The starting design is a 124-residue nanobody that sits on a largely helical face of a HEAT repeat domain-containing protein from a candidate division KSB1 bacterium. Every structure and binding effect described here is computed, not measured.

Target sequence, possibly one domain of the protein: MKKNNWRFVFAAIVLLGLFPLHGQATQRSAASVVKEPRKLSTVLRNYNNCLRAEVEGVVESAIFHTIILRLKAPQEDYSKLIAELQRLSFAAGNPRLRYQAFLGATLLANAEQFLDAGQSEHLQTFTDDRRVEFFAEIATLLENQFADL

Starting binder, numbered sequentially like the target: QVQLQESGGGLVQPGGSLRLSCAASGRIRIISLLGWFRQAPGKGREFVASILDTGSYGDYTDSVKGRFTISRDNAKNTMYLQMNNLKPEDTATYYCARLYFRLRGGRYPEIWHWGQGTQVTVSS

A model of the two together, with the target as the first chain:
């Protein structure tokens, strides 16, 4: 558990672009299992704050990382993040952020409706430095779901 | 293409309730963000509430949280705003809106549809 648990927590933190907050070397314990939900809830809260940031690069990175987190840990409560992404979809000044937030809200709310397991795994391979490709890939995968008459 | 029509506005006393409806005509895309905006006289149009057209999560401006509820009826192609405990500051023209993106060939033109508005007046 600790070995696998720490890997999941570490991978989630690293993949979310918060950097390895706890460094490289790790030890496992029953206490680590108890703390895992709290660490993930802290990550969720931090991304919620980042979605409200003034710096657009921070917001864009947070949109990316919330999608990755949702795909890797679909059982967490994303309702606050979904609400922020919905707000950004209507209210962000930058059209790119409105679009990215719309994709984020859609996937956080209903990823399994739009992605099969292979597509989800593929998207999870992206890193923050490939955000442009990431959102383009999502658009390609969902193209027919957004097509009109 | 898509037309939105609000209904359900009116005059109500403080503490009262109203339910706004927004009926859409035309084909509905699976994925869009629906919402309500309002505009008081002499002020800009402001966000009130939104919901994905898949219907799971409502988002609200702070001044209406706990009092307003946004919902959808997909069979009727209609969005609702239940407004409870109305206050004089809720007096405004209310507009429904639909936002979606046409994702084709790496472009994502943003498409907005707006209703004509329905008046809500809260006065004692």

In CDR1, Ile31 and Leu33 rest against target Phe102, while in CDR2, Ser50 and Tyr57 hydrogen-bond to target Gln86. CDR3 covers target Tyr99 and forms a salt bridge to target Arg98. Framework and loop residues together surround target Phe90.

Step 1 swaps Ile31→Leu and Leu99→Asn. Ile31 touches target Phe102, Thr106, Phe114 and Gln145, and Leu99 touches target Phe90. The pair is predicted to weaken binding, so the starting design remains the current lead. Leu31 reaches only target Phe102 and Phe146, and the polar Asn99 merely grazes target Ser89 and Phe90, suggesting lost hydrophobic packing.

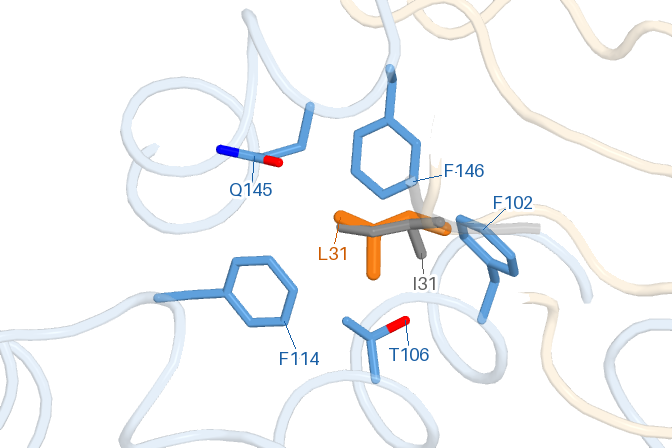
Ile31→Leu (old side chain gray, new orange) near target Phe102, Thr106, Phe114 and Phe146 (blue). Only one of the repeated predictions is pictured each time, with dashes for its possible hydrogen bonds; the description keeps to bonds found in a majority of the models.

Step 2 combines Gly58→Ala and Leu103→Ile. Gly58 brushes target Gln86, and binder Leu103 lies against target Tyr99 and Ala139. Predicted affinity is higher than the current lead's, and both swaps are kept. Ala58 stays peripheral, whereas Ile103 adds target Phe146, so its branching may suit this hydrophobic patch better.

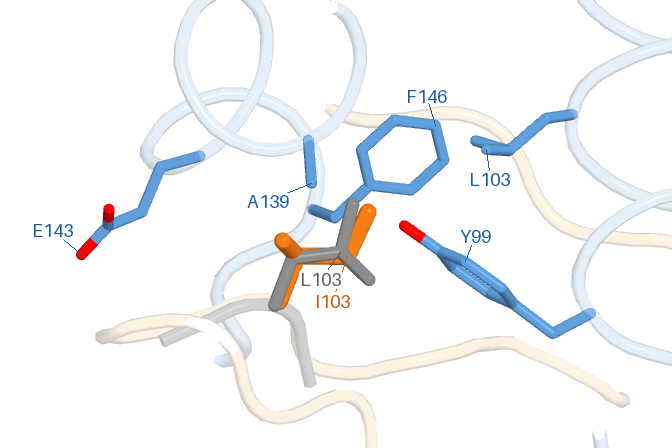
Binder Leu103→Ile among target Tyr99, Ala139, Glu143 and Phe146.

Step 3 makes Arg102→Ile and Trp112→Ile. Arg102 skims target Phe146, Ala147 and Asp148, and Trp112 rests on target Phe90. Binding is expected to increase, and this variant becomes the current lead. Ile102 settles against target Asp148 and Ile112 retains target Phe90, although binder Phe47, Ser50 and Leu52 lose some packing. Smaller side chains may seat CDR3 better, but neither swap is isolated.

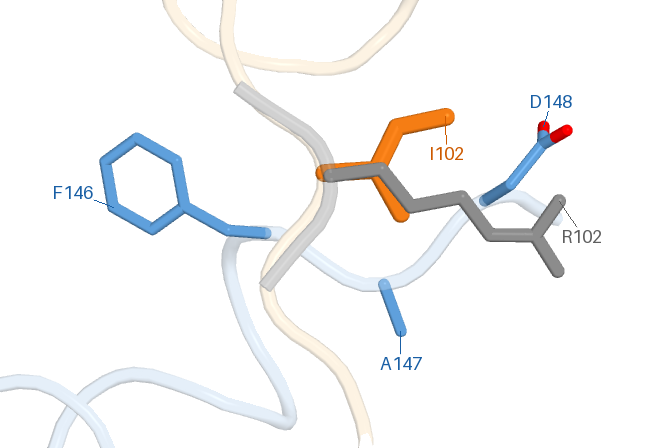
Arg102→Ile beside target Phe146, Ala147 and Asp148.

Step 4 tries Ile30→Ser and Tyr108→Phe, at residues touching target Phe146 and Tyr99, respectively. Prediction places the variant about level with the current lead, which stays. Ser30 makes no lasting contact, Phe108 keeps target Tyr99, and added packing by binder Ile31 and Leu52 may offset the loss.

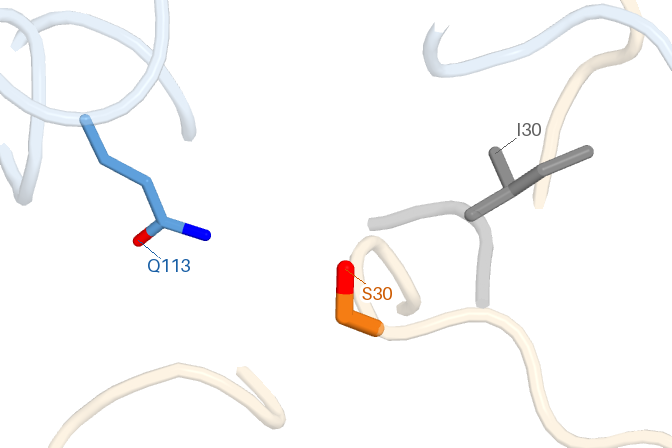
Ile30→Ser near target Gln113, with the old binder overlaid on the new pose.

Step 5 is Arg104→Lys, at a residue in faint contact with target Glu143 and Asp148. The swap worsens modelled binding and is dropped. Lys104 brushes only target Glu143. The charge is conserved, and such marginal contacts do not readily explain the decline.

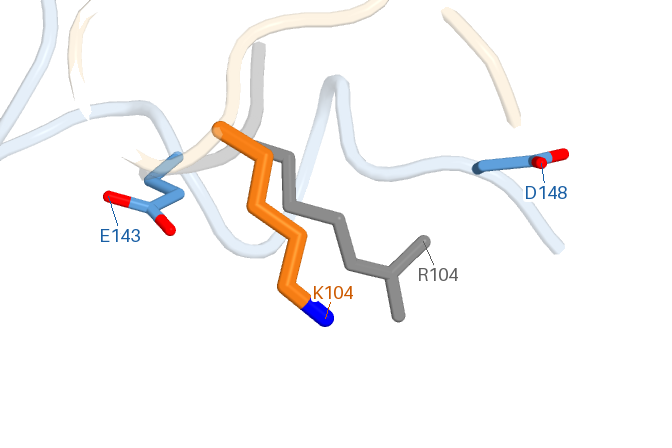
Arg104→Lys near target Glu143 and Asp148.

Step 6 pairs Ile103→Asn with Glu110→Asp. Ile103 nestles among target Tyr99, Ala139, Glu143 and Phe146, and Glu110 forms the salt bridge to target Arg98. Computed affinity is lower, so the current lead stands. The pose shifts, Asn103 retains only target Ala139 and Glu143, and Asp110 scarcely reaches the arginine. Backbone hydrogen bonds to target Glu143 and Phe146 also disappear. Both the added polarity and the shorter acid plausibly contribute.

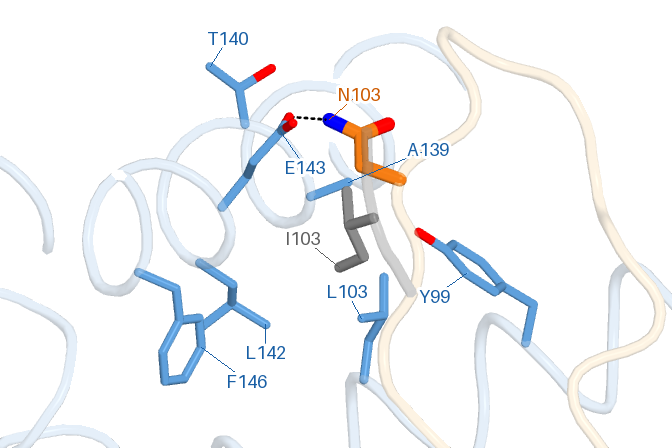
Ile103→Asn among target Tyr99, Ala139, Glu143 and Phe146.

Step 7 is Ala97→Glu, at a residue just touching target Phe90. Binding is expected to stay about level, and the swap is not kept. Glu97 now lies against that ring and binder Thr54 gains a hydrogen bond to target Gln113, while binder Ile30 leaves target Phe146. Gains and losses may cancel.

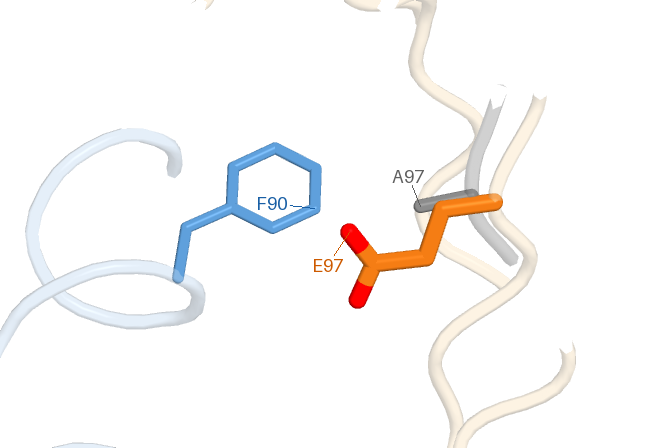
Ala97→Glu beside target Phe90.

Step 8 swaps Tyr57→Phe and Phe101→Leu. Tyr57 contacts target Ser79, Ile82 and Ala109 and makes a backbone hydrogen bond to target Gln86, while Phe101 sits against target Arg98, Tyr99 and Phe102. Prediction puts the variant far below the current lead, and it is discarded. It cannot be placed reliably, so its contacts are unknown. Losing the hydroxyl at 57, the ring at 101, or both could be responsible.

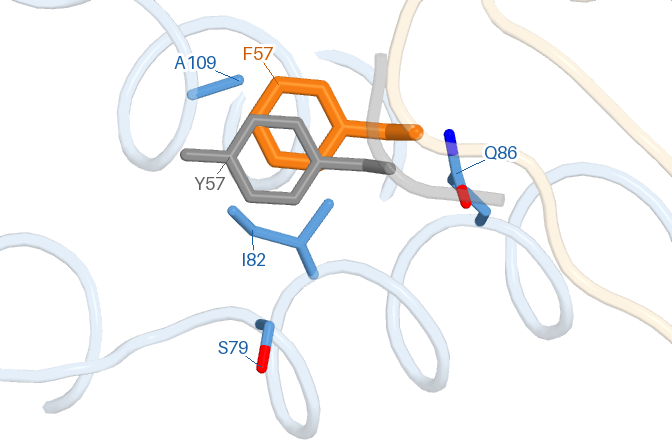
Tyr57→Phe with target Ser79, Ile82, Gln86 and Ala109.

Step 9 combines Leu33→Phe and Tyr108→Phe. Leu33 fits among target Gln86, Phe90 and Phe102, and Tyr108 meets target Tyr99. These swaps make predicted binding far worse and are dropped. Phe108 holds its contact, and Phe33 adds target Ser89 and Ala105. Since Phe108 appears tolerated in step 4, crowding at position 33 is the likelier cause, despite the extra contacts.

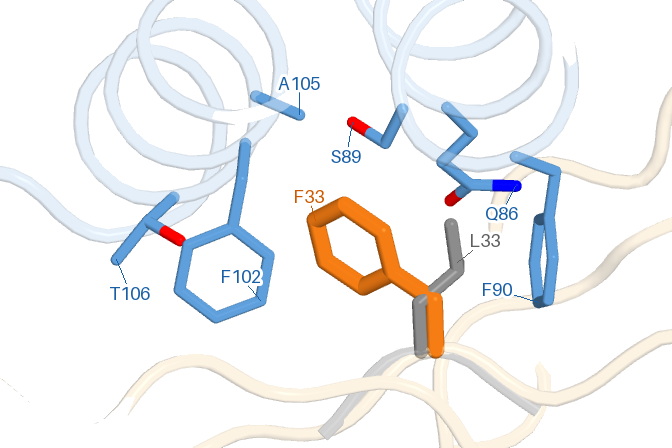
Leu33→Phe among target Gln86, Ser89, Phe90, Phe102 and Ala105.

Step 10 makes Ile102→Asp and Tyr108→Phe, at residues resting on target Asp148 and Tyr99, respectively. Predicted affinity is far lower, leaving the current lead unchanged. Phe108 adds target Ala139, but Asp102 has no stable partner, and CDR3 loses its backbone hydrogen bonds to target Glu143 and Phe146. Repulsion from target Asp148 may dislodge the loop.

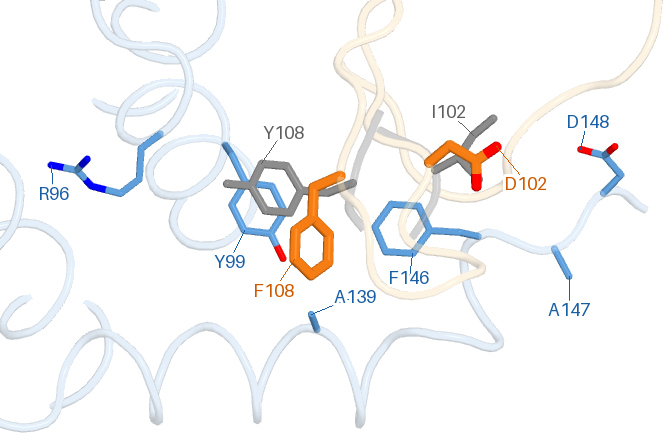
Ile102→Asp and Tyr108→Phe with target Tyr99, Ala139, Phe146 and Asp148.

Step 11 tries Leu33→Val and Ser50→Ala. Leu33 touches target Gln86, Phe90 and Phe102, and Ser50 hydrogen-bonds to the same glutamine. Binding is expected to fall sharply, and neither swap is kept. No dependable bound structure emerges. Valine is shorter and alanine lacks the hydroxyl, so together they may loosen the hold around target Gln86.

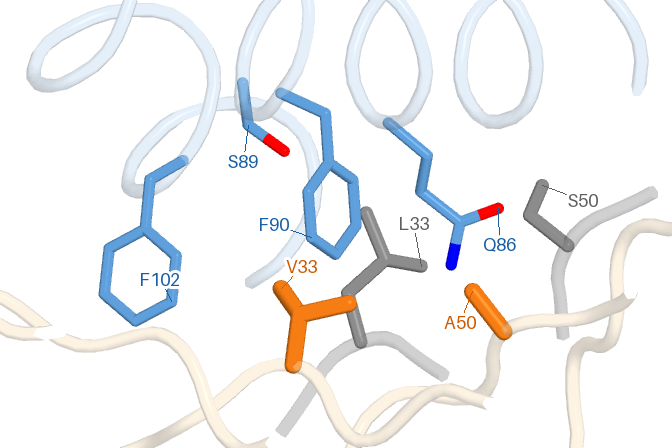
Leu33→Val and Ser50→Ala with target Gln86, Ser89, Phe90 and Phe102.

Step 12 is Pro109→Glu, at a residue with no persistent target contact. Prediction ranks the variant above the current lead, which it replaces. Glu109 likewise stays clear of the target, though binder Ile31 regains target Phe102. The effect is probably indirect, perhaps through loop flexibility or charge.

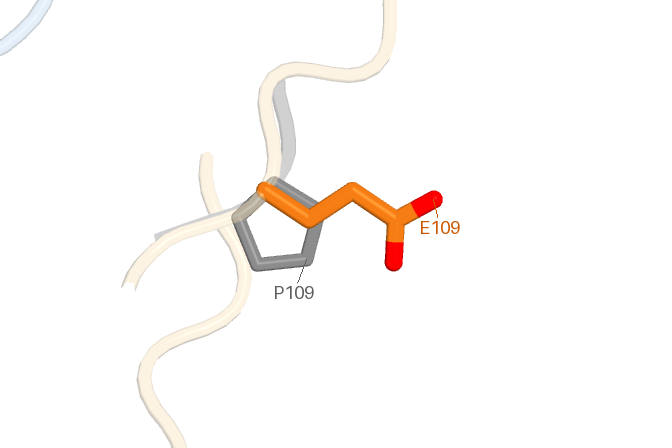
Pro109→Glu, with no target residue near enough to be drawn.

Step 13 pairs Tyr100→Ser with Tyr108→Trp. Tyr100 grazes target Phe102, and Tyr108 lies on target Tyr99. The swaps leave modelled binding about the same and are not adopted. Ser100 remains marginal, while Trp108 extends to target Pro95 and Arg96. The larger ring seems tolerated without evident benefit.

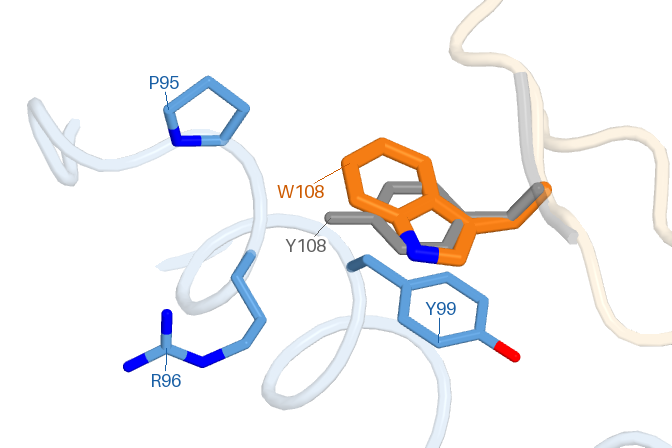
Tyr108→Trp beside target Pro95, Arg96 and Tyr99.

Step 14 swaps Ile31→Thr and Ala58→Gly. Ile31 contacts target Phe102, Thr106, Phe114 and Phe146, and Ala58 brushes target Gln86. Computed affinity is similar, so the current lead stays. Thr31 keeps only target Phe114 and Gly58 remains peripheral, but binder Ser50 gains a backbone hydrogen bond to target Gln86, which may compensate. The result hints that Ala58 matters little in step 2.

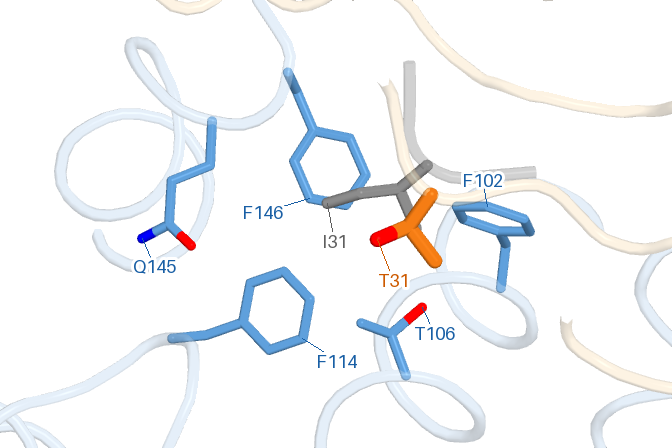
Ile31→Thr near target Phe102, Thr106, Phe114 and Phe146.

Step 15 combines Leu33→Val and Ile102→Leu. Leu33 meets target Gln86, Phe90 and Phe102, and Ile102 meets target Asp148. Binding is expected to decrease, and the variant is set aside. Both new residues keep those partners, but binder Ile31 loses target Phe102 and binder Ile112 loses target Phe90. The altered shapes may disturb neighbouring packing.

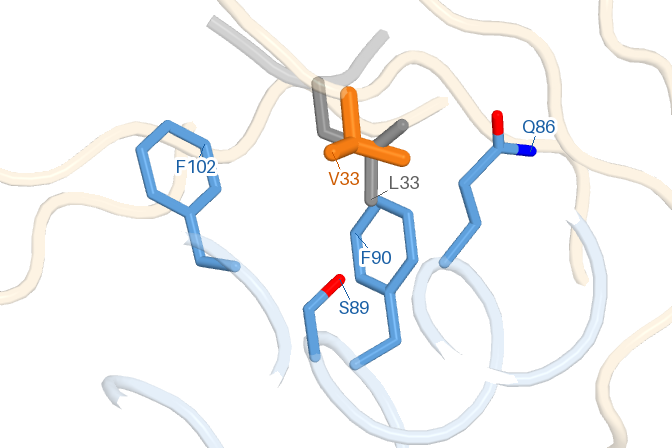
Leu33→Val among target Gln86, Ser89, Phe90 and Phe102.

Step 16 makes Thr54→Phe and Glu110→Asp. Thr54 touches target Phe114 and forms a backbone hydrogen bond to target Asn110, while binder Glu110 lies along target Arg98 in a salt bridge. Prediction places the variant below the current lead, which is retained. Phe54 spreads over target Thr106, Ala109, Asn110 and Phe114 without the hydrogen bond, and Asp110 keeps the salt bridge without the packing. Either loss could matter.

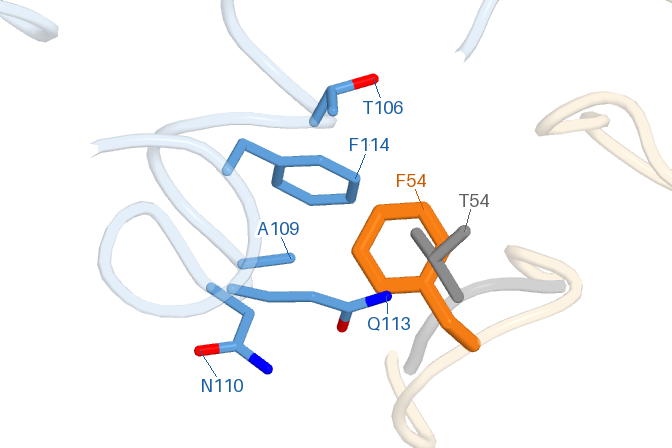
Thr54→Phe near target Thr106, Ala109, Asn110 and Phe114.

The best design overall comes from step 12 and carries Gly58→Ala, Arg102→Ile, Leu103→Ile, Pro109→Glu and Trp112→Ile. It is predicted to bind far better than the starting design, with a confidently modelled interface.

Final binder: QVQLQESGGGLVQPGGSLRLSCAASGRIRIISLLGWFRQAPGKGREFVASILDTGSYADYTDSVKGRFTISRDNAKNTMYLQMNNLKPEDTATYYCARLYFIIRGGRYEEIIHWGQGTQVTVSS

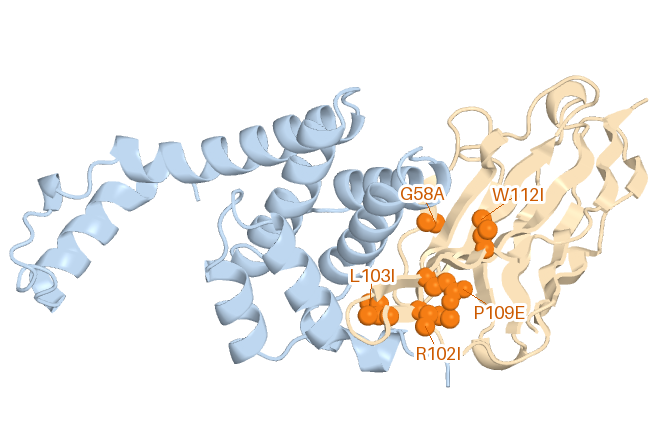
The final complex, with the target pale blue, the binder pale orange and side chains that differ from the start as orange spheres.

The predictions favor closely fitted hydrophobic side chains over the target's aromatic residues Phe90, Tyr99, Phe102 and Phe146. On the binder, that means leucine at 33 and 99, phenylalanine at 101, and isoleucine at 103 and 112, with Ile102 against target Asp148. Around this core, they favor keeping binder Ser50, Thr54, Tyr57 and Arg104, and a glutamate at 110 long enough to both pair with and lie against target Arg98. Glutamate is preferred to proline at binder position 109, while 108 appears to accept other aromatic rings.

Most of these preferences are inferred from paired swaps, and only those at 104 and 109 are isolated. With that caveat, the predictions argue against resizing binder Leu33, putting small polar residues at 99 or 103, shortening Glu110, or placing an acid at 102 opposite target Asp148.